A phenylalanine in the C-terminal tail, just ahead of the closing pair of glycines, is the landmark of this site on the molybdopterin synthase sulfur carrier subunit from Actinomycetes. Beside the tail lies a sheet surface that mixes hydrophobic and charged side chains. The binder, a 93-residue miniprotein, meets both with two helices, here called helix 1 and helix 2. All structures and effects described here are predicted, and none comes from a measurement.

Target sequence: MVEIHYFAAARAAAGVSHEQIAAPATLGELLDTVAAEHSGTTEAGMNLGEVLDRCTFLVDGKNAERAATLTGATRVDVLPPFAGG

Starting binder: DVNETYSKGGVSLTIKGGKGLAILTFKVGKTIFIIKIYVEDPKSILKDAEDFFNLMVEAYEDGMSMDQIKNAVRIFMKKLAEKHNVRVEVSHN

This is the structural model for those sequences.
Amino acid sequence: MVEIHYFAAARAAAGVSHEQIAAPATLGELLDTVAAEHSGTTEAGMNLGEVLDRCTFLVDGKNAERAATLTGATRVDVLPPFAGG
Amino acid sequence: DVNETYSKGGVSLTIKGGKGLAILTFKVGKTIFIIKIYVEDPKSILKDAEDFFNLMVEAYEDGMSMDQIKNAVRIFMKKLAEKHNVRVEVSHN
Repeated sequence: MVEIHYFAAARAAAGVSHEQIAAPATLGELLDTVAAEHSGTTEAGMNLGEVLDRCTFLVDGKNAERAATLTGATRVDVLPPFAGG
Repeated sequence: DVNETYSKGGVSLTIKGGKGLAILTFKVGKTIFIIKIYVEDPKSILKDAEDFFNLMVEAYEDGMSMDQIKNAVRIFMKKLAEKHNVRVEVSHN
């Protein structure tokens, strides 16, 4: 199990601040799973999948890309980008 | 010139700058970050600084560890440097 934490626009699109989810092999698989599981949108009408395409991710506090493995990971943080940019 | 301050709970951000340099003093918990952004017009980074502050408030309230916050600061400021094509220096106590 891994705990995923959403911030800012990602929190709005997910509709929750955090959740526990079964850890797949990679970060990309985790992101695809949660994008499919949530139907909320931001104020601008973006769904979670669209928001995630623009985010930076931390896996146990370290910057990670979609290809990163989640072996032994306990926490993922979803950090959306700058506004206006 | 720019002189803005944001504060909520145990988190504050002060932005001071004139032509060529913006200095962010970011306080969270017991840690004080000094962030120097070598940008020609400090007004160009004001919205990014506000977004940074709001994000860090959420991170602190979520219980993110200080080590995780330090990493998040460096990542955010690296992205800010890339977005504006400027040099950014981060230090903390």

Every mutation is in the binder. Each mutant is made from the reference, the best design so far, and compared with it.

## Mutant 1: A59M

A59M enlarges a helix 1 alanine that only grazes target F7. The mutation is predicted to be harmless but brings no gain, and is not kept. Methionine reaches target F7 and L79, while binder I75 loses target L58, so the changes may cancel.

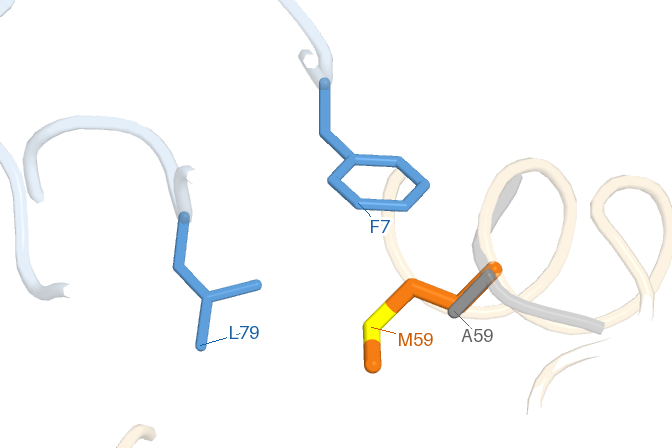
A59M beside target F7 and L79, with the old side chain in gray, the new one in orange and target residues in blue. Throughout, dashed lines are the polar contacts of just the one model drawn; some don't hold up in repeat predictions, and the text doesn't count them.

## Mutant 2: K47Y and D51E

In helix 1, K47 brushes target A83, while D51 lies against that residue and hydrogen-bonds to its backbone. With K47Y and D51E, predicted affinity is about the same, and the reference stands. Tyrosine rests on target A83 and glutamate repeats the aspartate's contacts, apparently adding little.

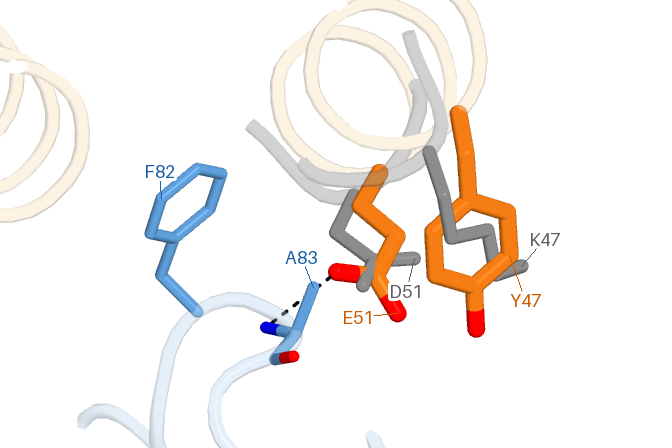
K47Y and D51E near target F82 and A83.

## Mutant 3: F76L

F76L replaces a helix 2 ring that lies against target F82. The mutant ranks higher and becomes the reference. Leucine keeps that contact and also reaches target L79, suggesting that a smaller, branched side chain fits better between these hydrophobic residues.

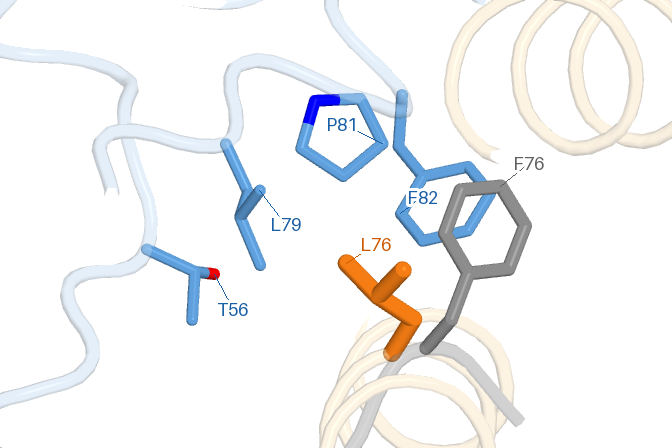
F76L among target T56, L79, P81 and F82.

## Mutant 4: F52Q and E58D

F52Q puts an amide in place of a helix 1 ring that grazes target F82. E58D shortens a glutamate of the same helix that touches target F7 and R11 and hydrogen-bonds to the A8 backbone. Together they are predicted to weaken binding, and both are dropped. Yet D58 keeps those contacts and adds a salt bridge to target R11, while Q52 meets target F82. The cost may lie in the missing ring, or in binder L76 losing target L79, but neither mutation can be singled out.

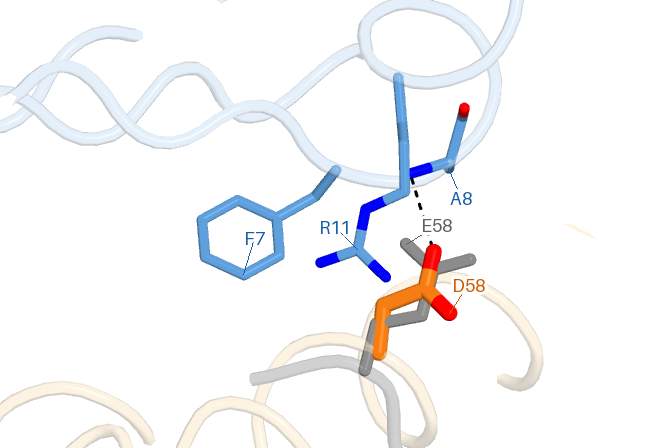
E58D with target F7, A8 and R11.

## Mutant 5: E58F

E58F gives an aromatic ring to the position that contacts target F7, R11 and the A8 backbone. Predicted affinity falls sharply, so glutamate stays. The ring touches the same residues but cannot make the backbone hydrogen bond, which probably leaves a polar group covered and unpaired. Binder L76 again loses target L79.

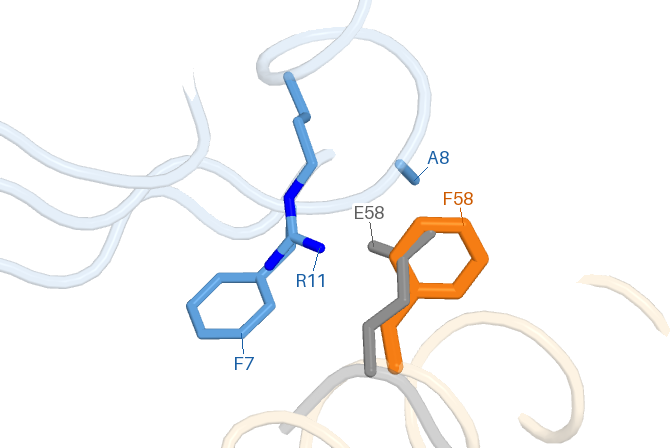
E58F with target F7, A8 and R11.

## Mutant 6: D51E and Q68T

D51E lengthens an aspartate that, in the current reference, only skims target F82. Q68T shortens a helix 2 glutamine in marginal contact with target R75. This mutant ranks far higher and is the new reference. E51 lies against target A83 and hydrogen-bonds to its backbone, and T68 settles on target G61. Binder F52 and I75 gain target F82 and T56 respectively, although binder L55 and L76 lose target L79. Since D51E brought no gain alongside K47Y, threonine may matter more, but the backgrounds differ and neither mutation is tested alone.

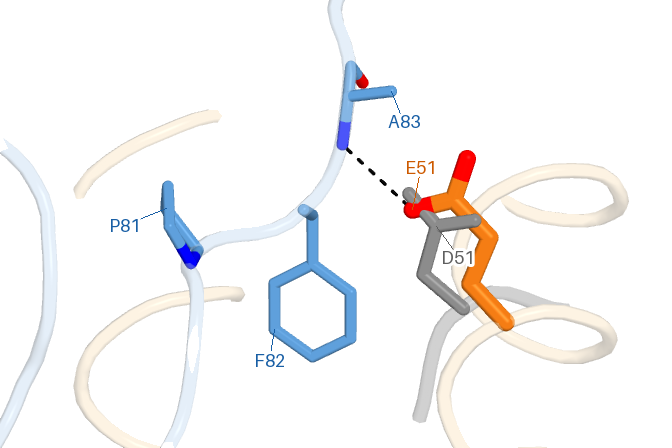
D51E beside target P81, F82 and A83.

## Mutant 7: L55E and A72V

L55E places a charge where a helix 1 leucine rests on target F7, and A72V enlarges a helix 2 alanine that scarcely reaches target L58 and L79. The pair is predicted to be very harmful and is set aside. E55 still touches target F7 and V72 meets target L79, but binder T68 loses target G61. Burying a carboxylate against a hydrophobic ring is a plausible cost, though crowding by valine could contribute.

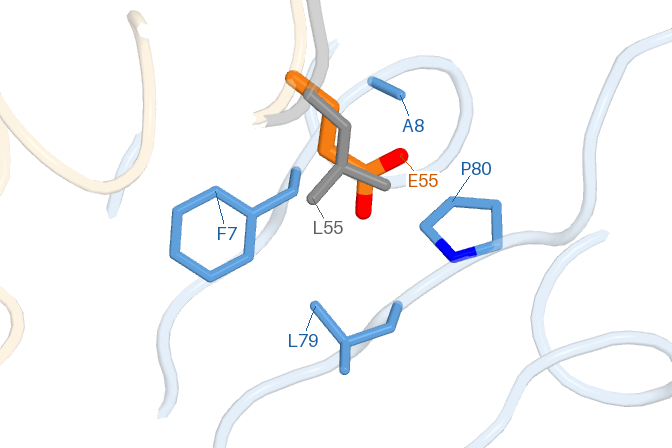
L55E near target F7, A8, L79 and P80.

## Mutant 8: E58V

E58V substitutes a short, branched side chain for the glutamate that spans target F7, A8 and R11. The mutant ranks lower, leaving the reference unchanged. Valine retains only target F7. As with phenylalanine, the backbone hydrogen bond is gone, which points to a need for a polar acceptor here.

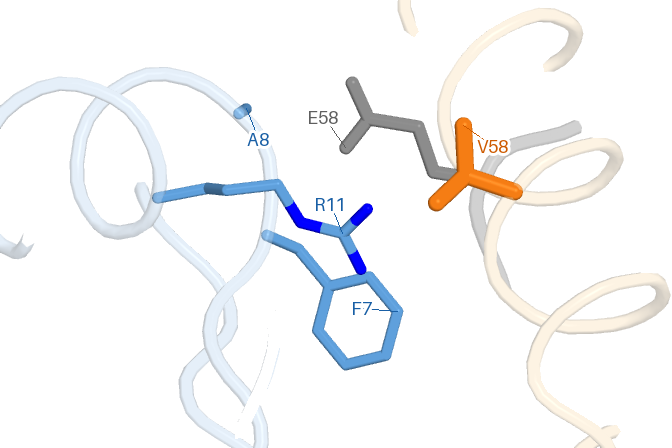
E58V with target F7, A8 and R11.

## Mutant 9: E51W and M64D

E51W replaces the glutamate bonded to the target A83 backbone, and M64D replaces a loop methionine lying against target F7 and D77. Binding is predicted to weaken greatly, and neither is retained. Tryptophan spreads over target A8, P81, F82 and A83, with a hydrogen bond to the P81 backbone instead. D64 forms a salt bridge with target R75 but gives up target F7 and sits near the like charge of target D77. Repulsion and lost packing could explain the result, though tryptophan may share the blame.

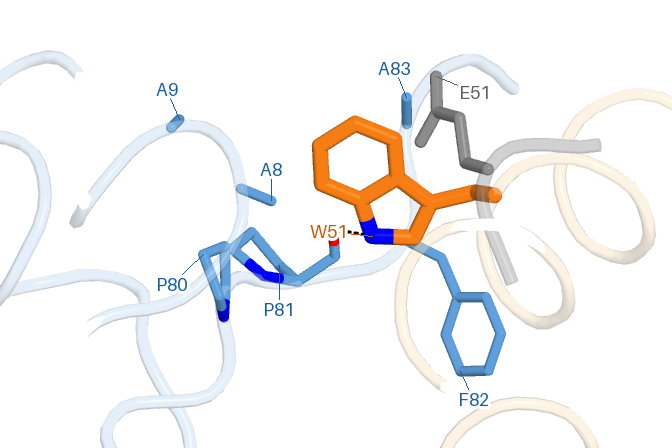
E51W among target A8, P81, F82 and A83.

## Mutant 10: K47N and E51D

K47N alters a lysine at the fringe of target G84 and G85, while E51D shortens the glutamate on target A83. The ranking hardly moves, and the reference is kept. N47 only skims target G84, and D51 hydrogen-bonds to the backbones of target A83 and G84. Either acid seems able to engage the tail.

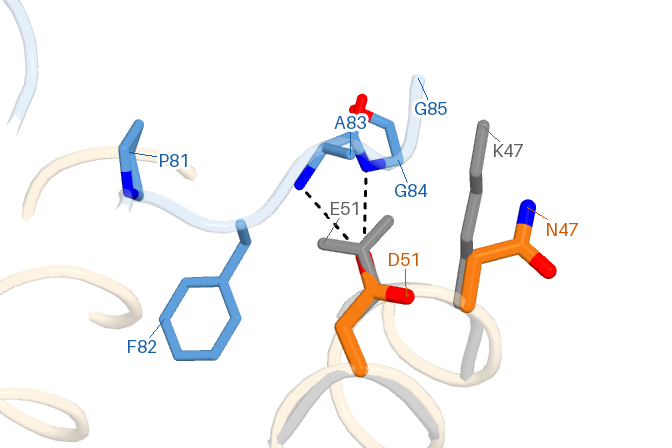
K47N and E51D along the target tail from P81 to G85.

## Mutant 11: K79N

K79 of helix 2 makes only glancing contact with target T56 and F82. Predicted affinity rises with K79N, which is carried forward. Asparagine rests against target F82, as binder E51 now does, and binder I75 gains target L58 and L79. Removing the long, charged side chain may let the helix sit more snugly.

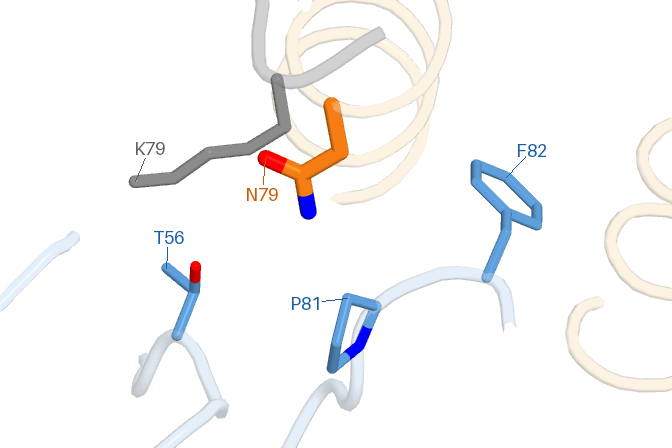
K79N beside target T56, P81 and F82.

## Mutant 12: M66I

M66I changes a helix 2 residue with no lasting contact to the target. It is predicted to be harmless, without benefit, and methionine remains. Isoleucine makes no stable contact either, consistent with a position outside the interface.

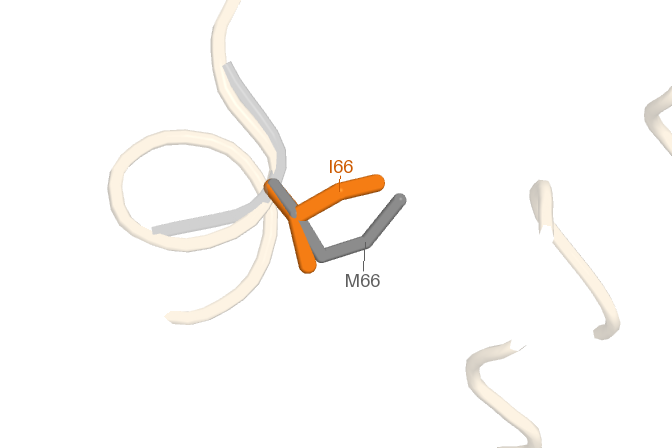
M66I, with no target residue near enough to be shown.

## Mutant 13: N71V

N71V removes a helix 2 amide that hydrogen-bonds to the backbone of target G61. The mutation is predicted to strengthen binding and joins the reference. Valine trades that bond for contact with target L58, and binder K83 gains a hydrogen bond to the target A83 backbone. Hydrophobic packing may be worth more here than a polar bond that must compete with water.

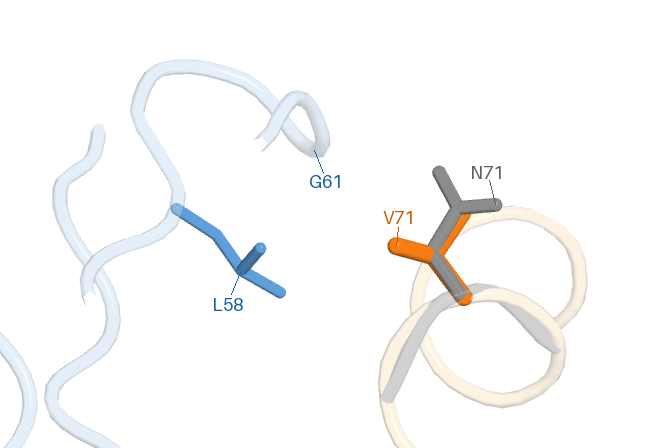
N71V with target L58 and G61.

## Mutant 14: A49P

A49P puts proline at a helix 1 position that does not regularly touch the target. Predicted affinity falls, and alanine is retained. Proline also stays clear of the target, but binder D48 loses target F82, and binder E58 and A59 lose target F7. Lacking a backbone NH, proline probably distorts the helix that presents them.

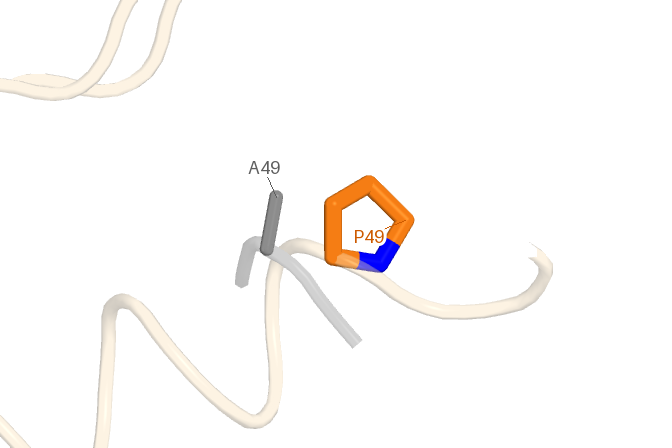
A49P, with no target residue within drawing range.

## Mutant 15: V39I and L80F

V39I enlarges a loop valine with no stable target contact, and L80F enlarges a helix 2 leucine resting on target F82. The mutant ranks lower and is not adopted. I39 stays out of the interface, while F80 touches target F82 and A83. Binder E58 and A59 lose target F7, and binder V71 loses target L58, perhaps because extra bulk at the tail shifts the binder on the sheet. The two mutations' effects cannot be separated.

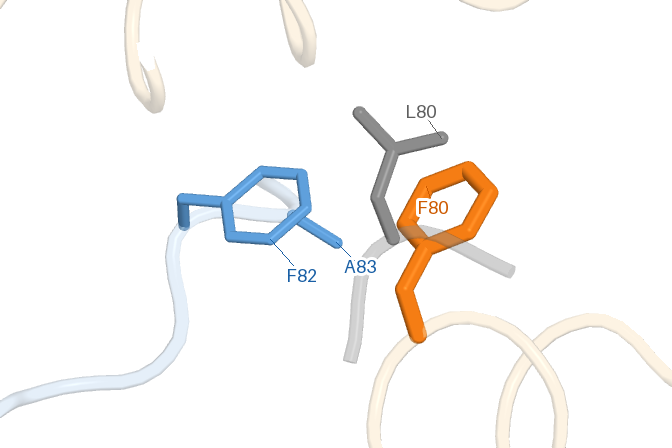
L80F beside target F82 and A83.

## Mutant 16: M64W

M64W places a large ring system where the loop methionine meets target F7 and D77. Predicted affinity falls steeply, so methionine stays. Tryptophan keeps those partners, adds target L58 and L79, and hydrogen-bonds to target D77. However, binder A59, T68 and V71 lose target F7, G61 and L58 respectively. The rigid ring seems to act as a wedge, making its contacts at its neighbours' expense.

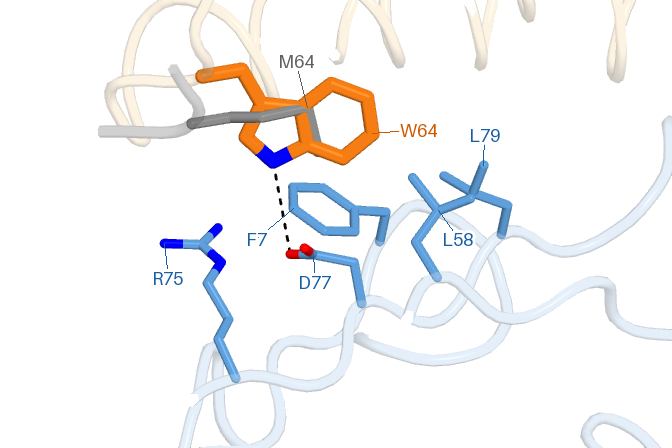
M64W among target F7, L58, R75, D77 and L79.

## Mutant 17: D62E and L80F

D62E lengthens a helix 1 aspartate that touches target H5 and F7, hydrogen-bonds to H5 and forms salt bridges with target R11 and R75. L80F again replaces the leucine on target F82. The combination is predicted to be harmful and is discarded. E62 adds a hydrogen bond to target H18 but exchanges the R75 salt bridge for a backbone hydrogen bond. F80 again adds target A83, while binder V71 and I75 lose target L58. Suspicion falls on L80F, common to both lower-ranking pairs that alter this position, though it is never tested alone.

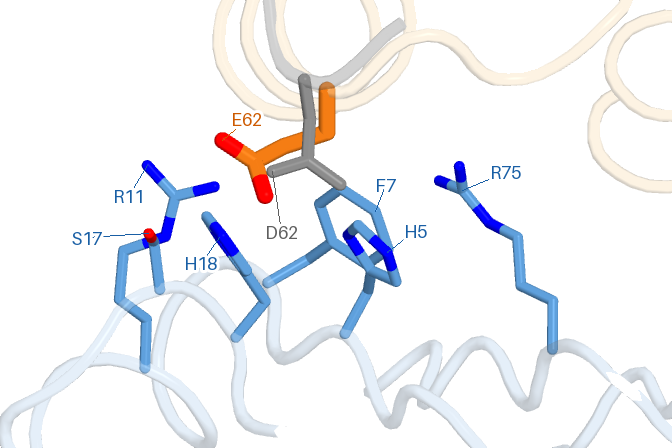
D62E among target H5, F7, R11, H18 and R75.

## Mutant 18: N79S

N79S trims the asparagine lying against target F82. Predicted affinity is essentially level, and the reference holds. Serine keeps the contact, suggesting that either small, neutral side chain serves.

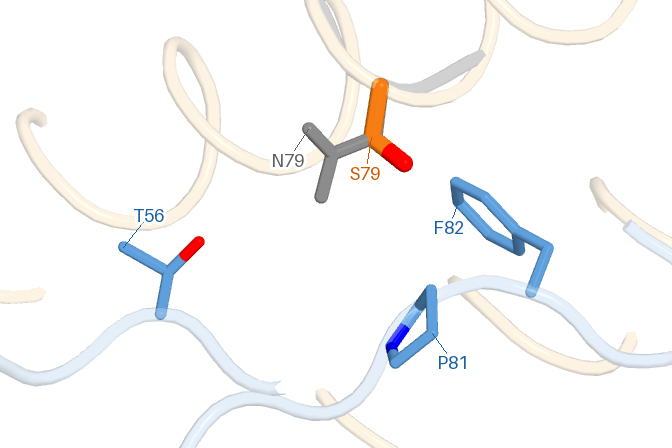
N79S beside target T56, P81 and F82.

## Mutant 19: F52I

F52I swaps the helix 1 ring that now rests on target F82 for a branched aliphatic group. The mutant ranks far lower, and phenylalanine is kept. Isoleucine still touches target F82, but binder V71 loses target L58, and binder I75 loses target L58 and L79. The ring may help hold the helices in position, an inference that also fits the result for the pair containing F52Q.

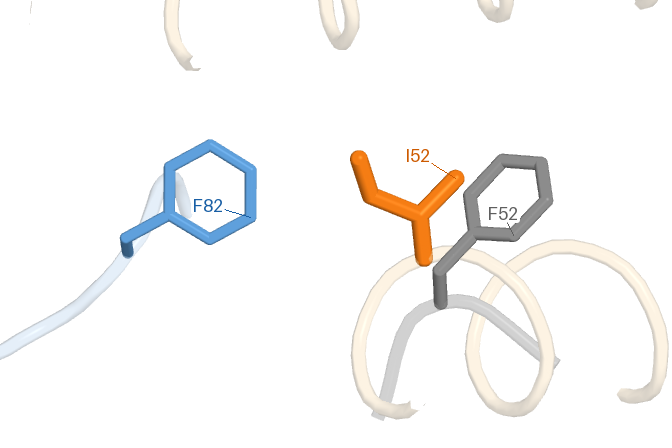
F52I next to target F82.

## The final design

The best design overall is mutant 13, which carries D51E, Q68T, N71V, F76L and K79N. It ranks far higher than the start, and its interface is predicted with confidence.

Final binder: DVNETYSKGGVSLTIKGGKGLAILTFKVGKTIFIIKIYVEDPKSILKDAEEFFNLMVEAYEDGMSMDTIKVAVRILMKNLAEKHNVRVEVSHN

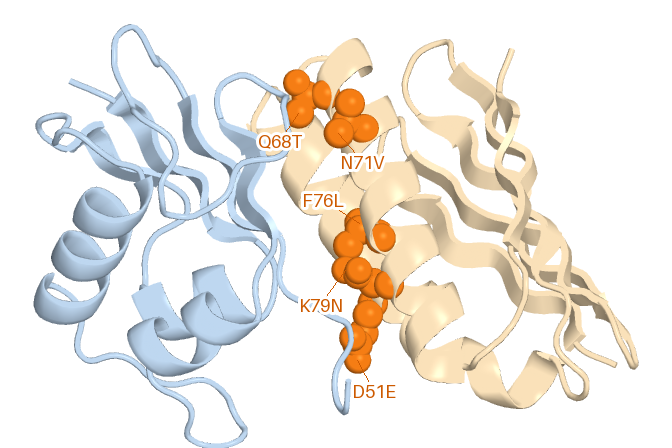
The final complex, with the target in pale blue, the binder in pale orange and side chains that differ from the start as orange spheres.

## What the target wants

The predictions favor a binder that surrounds target F82 while staying seated on the sheet. Around that ring they prefer phenylalanine at binder position 52, leucine at 76 and probably 80, and a small neutral residue at 79, with D48 alongside. Either acid at binder position 51 can bond to the tail's backbone, as binder K83 does.

On the sheet, binder L55, A59 and a flexible M64 cover target F7, binder V71 and I75 give target L58 hydrophobic partners, and binder T68 meets the nearby target G61. The polar edge appears to suit acids, with binder E58 bonding to the target A8 backbone and binder D62 engaging target H5, R11 and R75.

The predictions disfavor nonpolar replacements at binder position 58, isoleucine at 52, tryptophan at 64 and proline within helix 1. Paired mutations also cast doubt on acids at 55 and 64. Added bulk tends not to pay when its new contacts come at the cost of those the binder already makes on the sheet.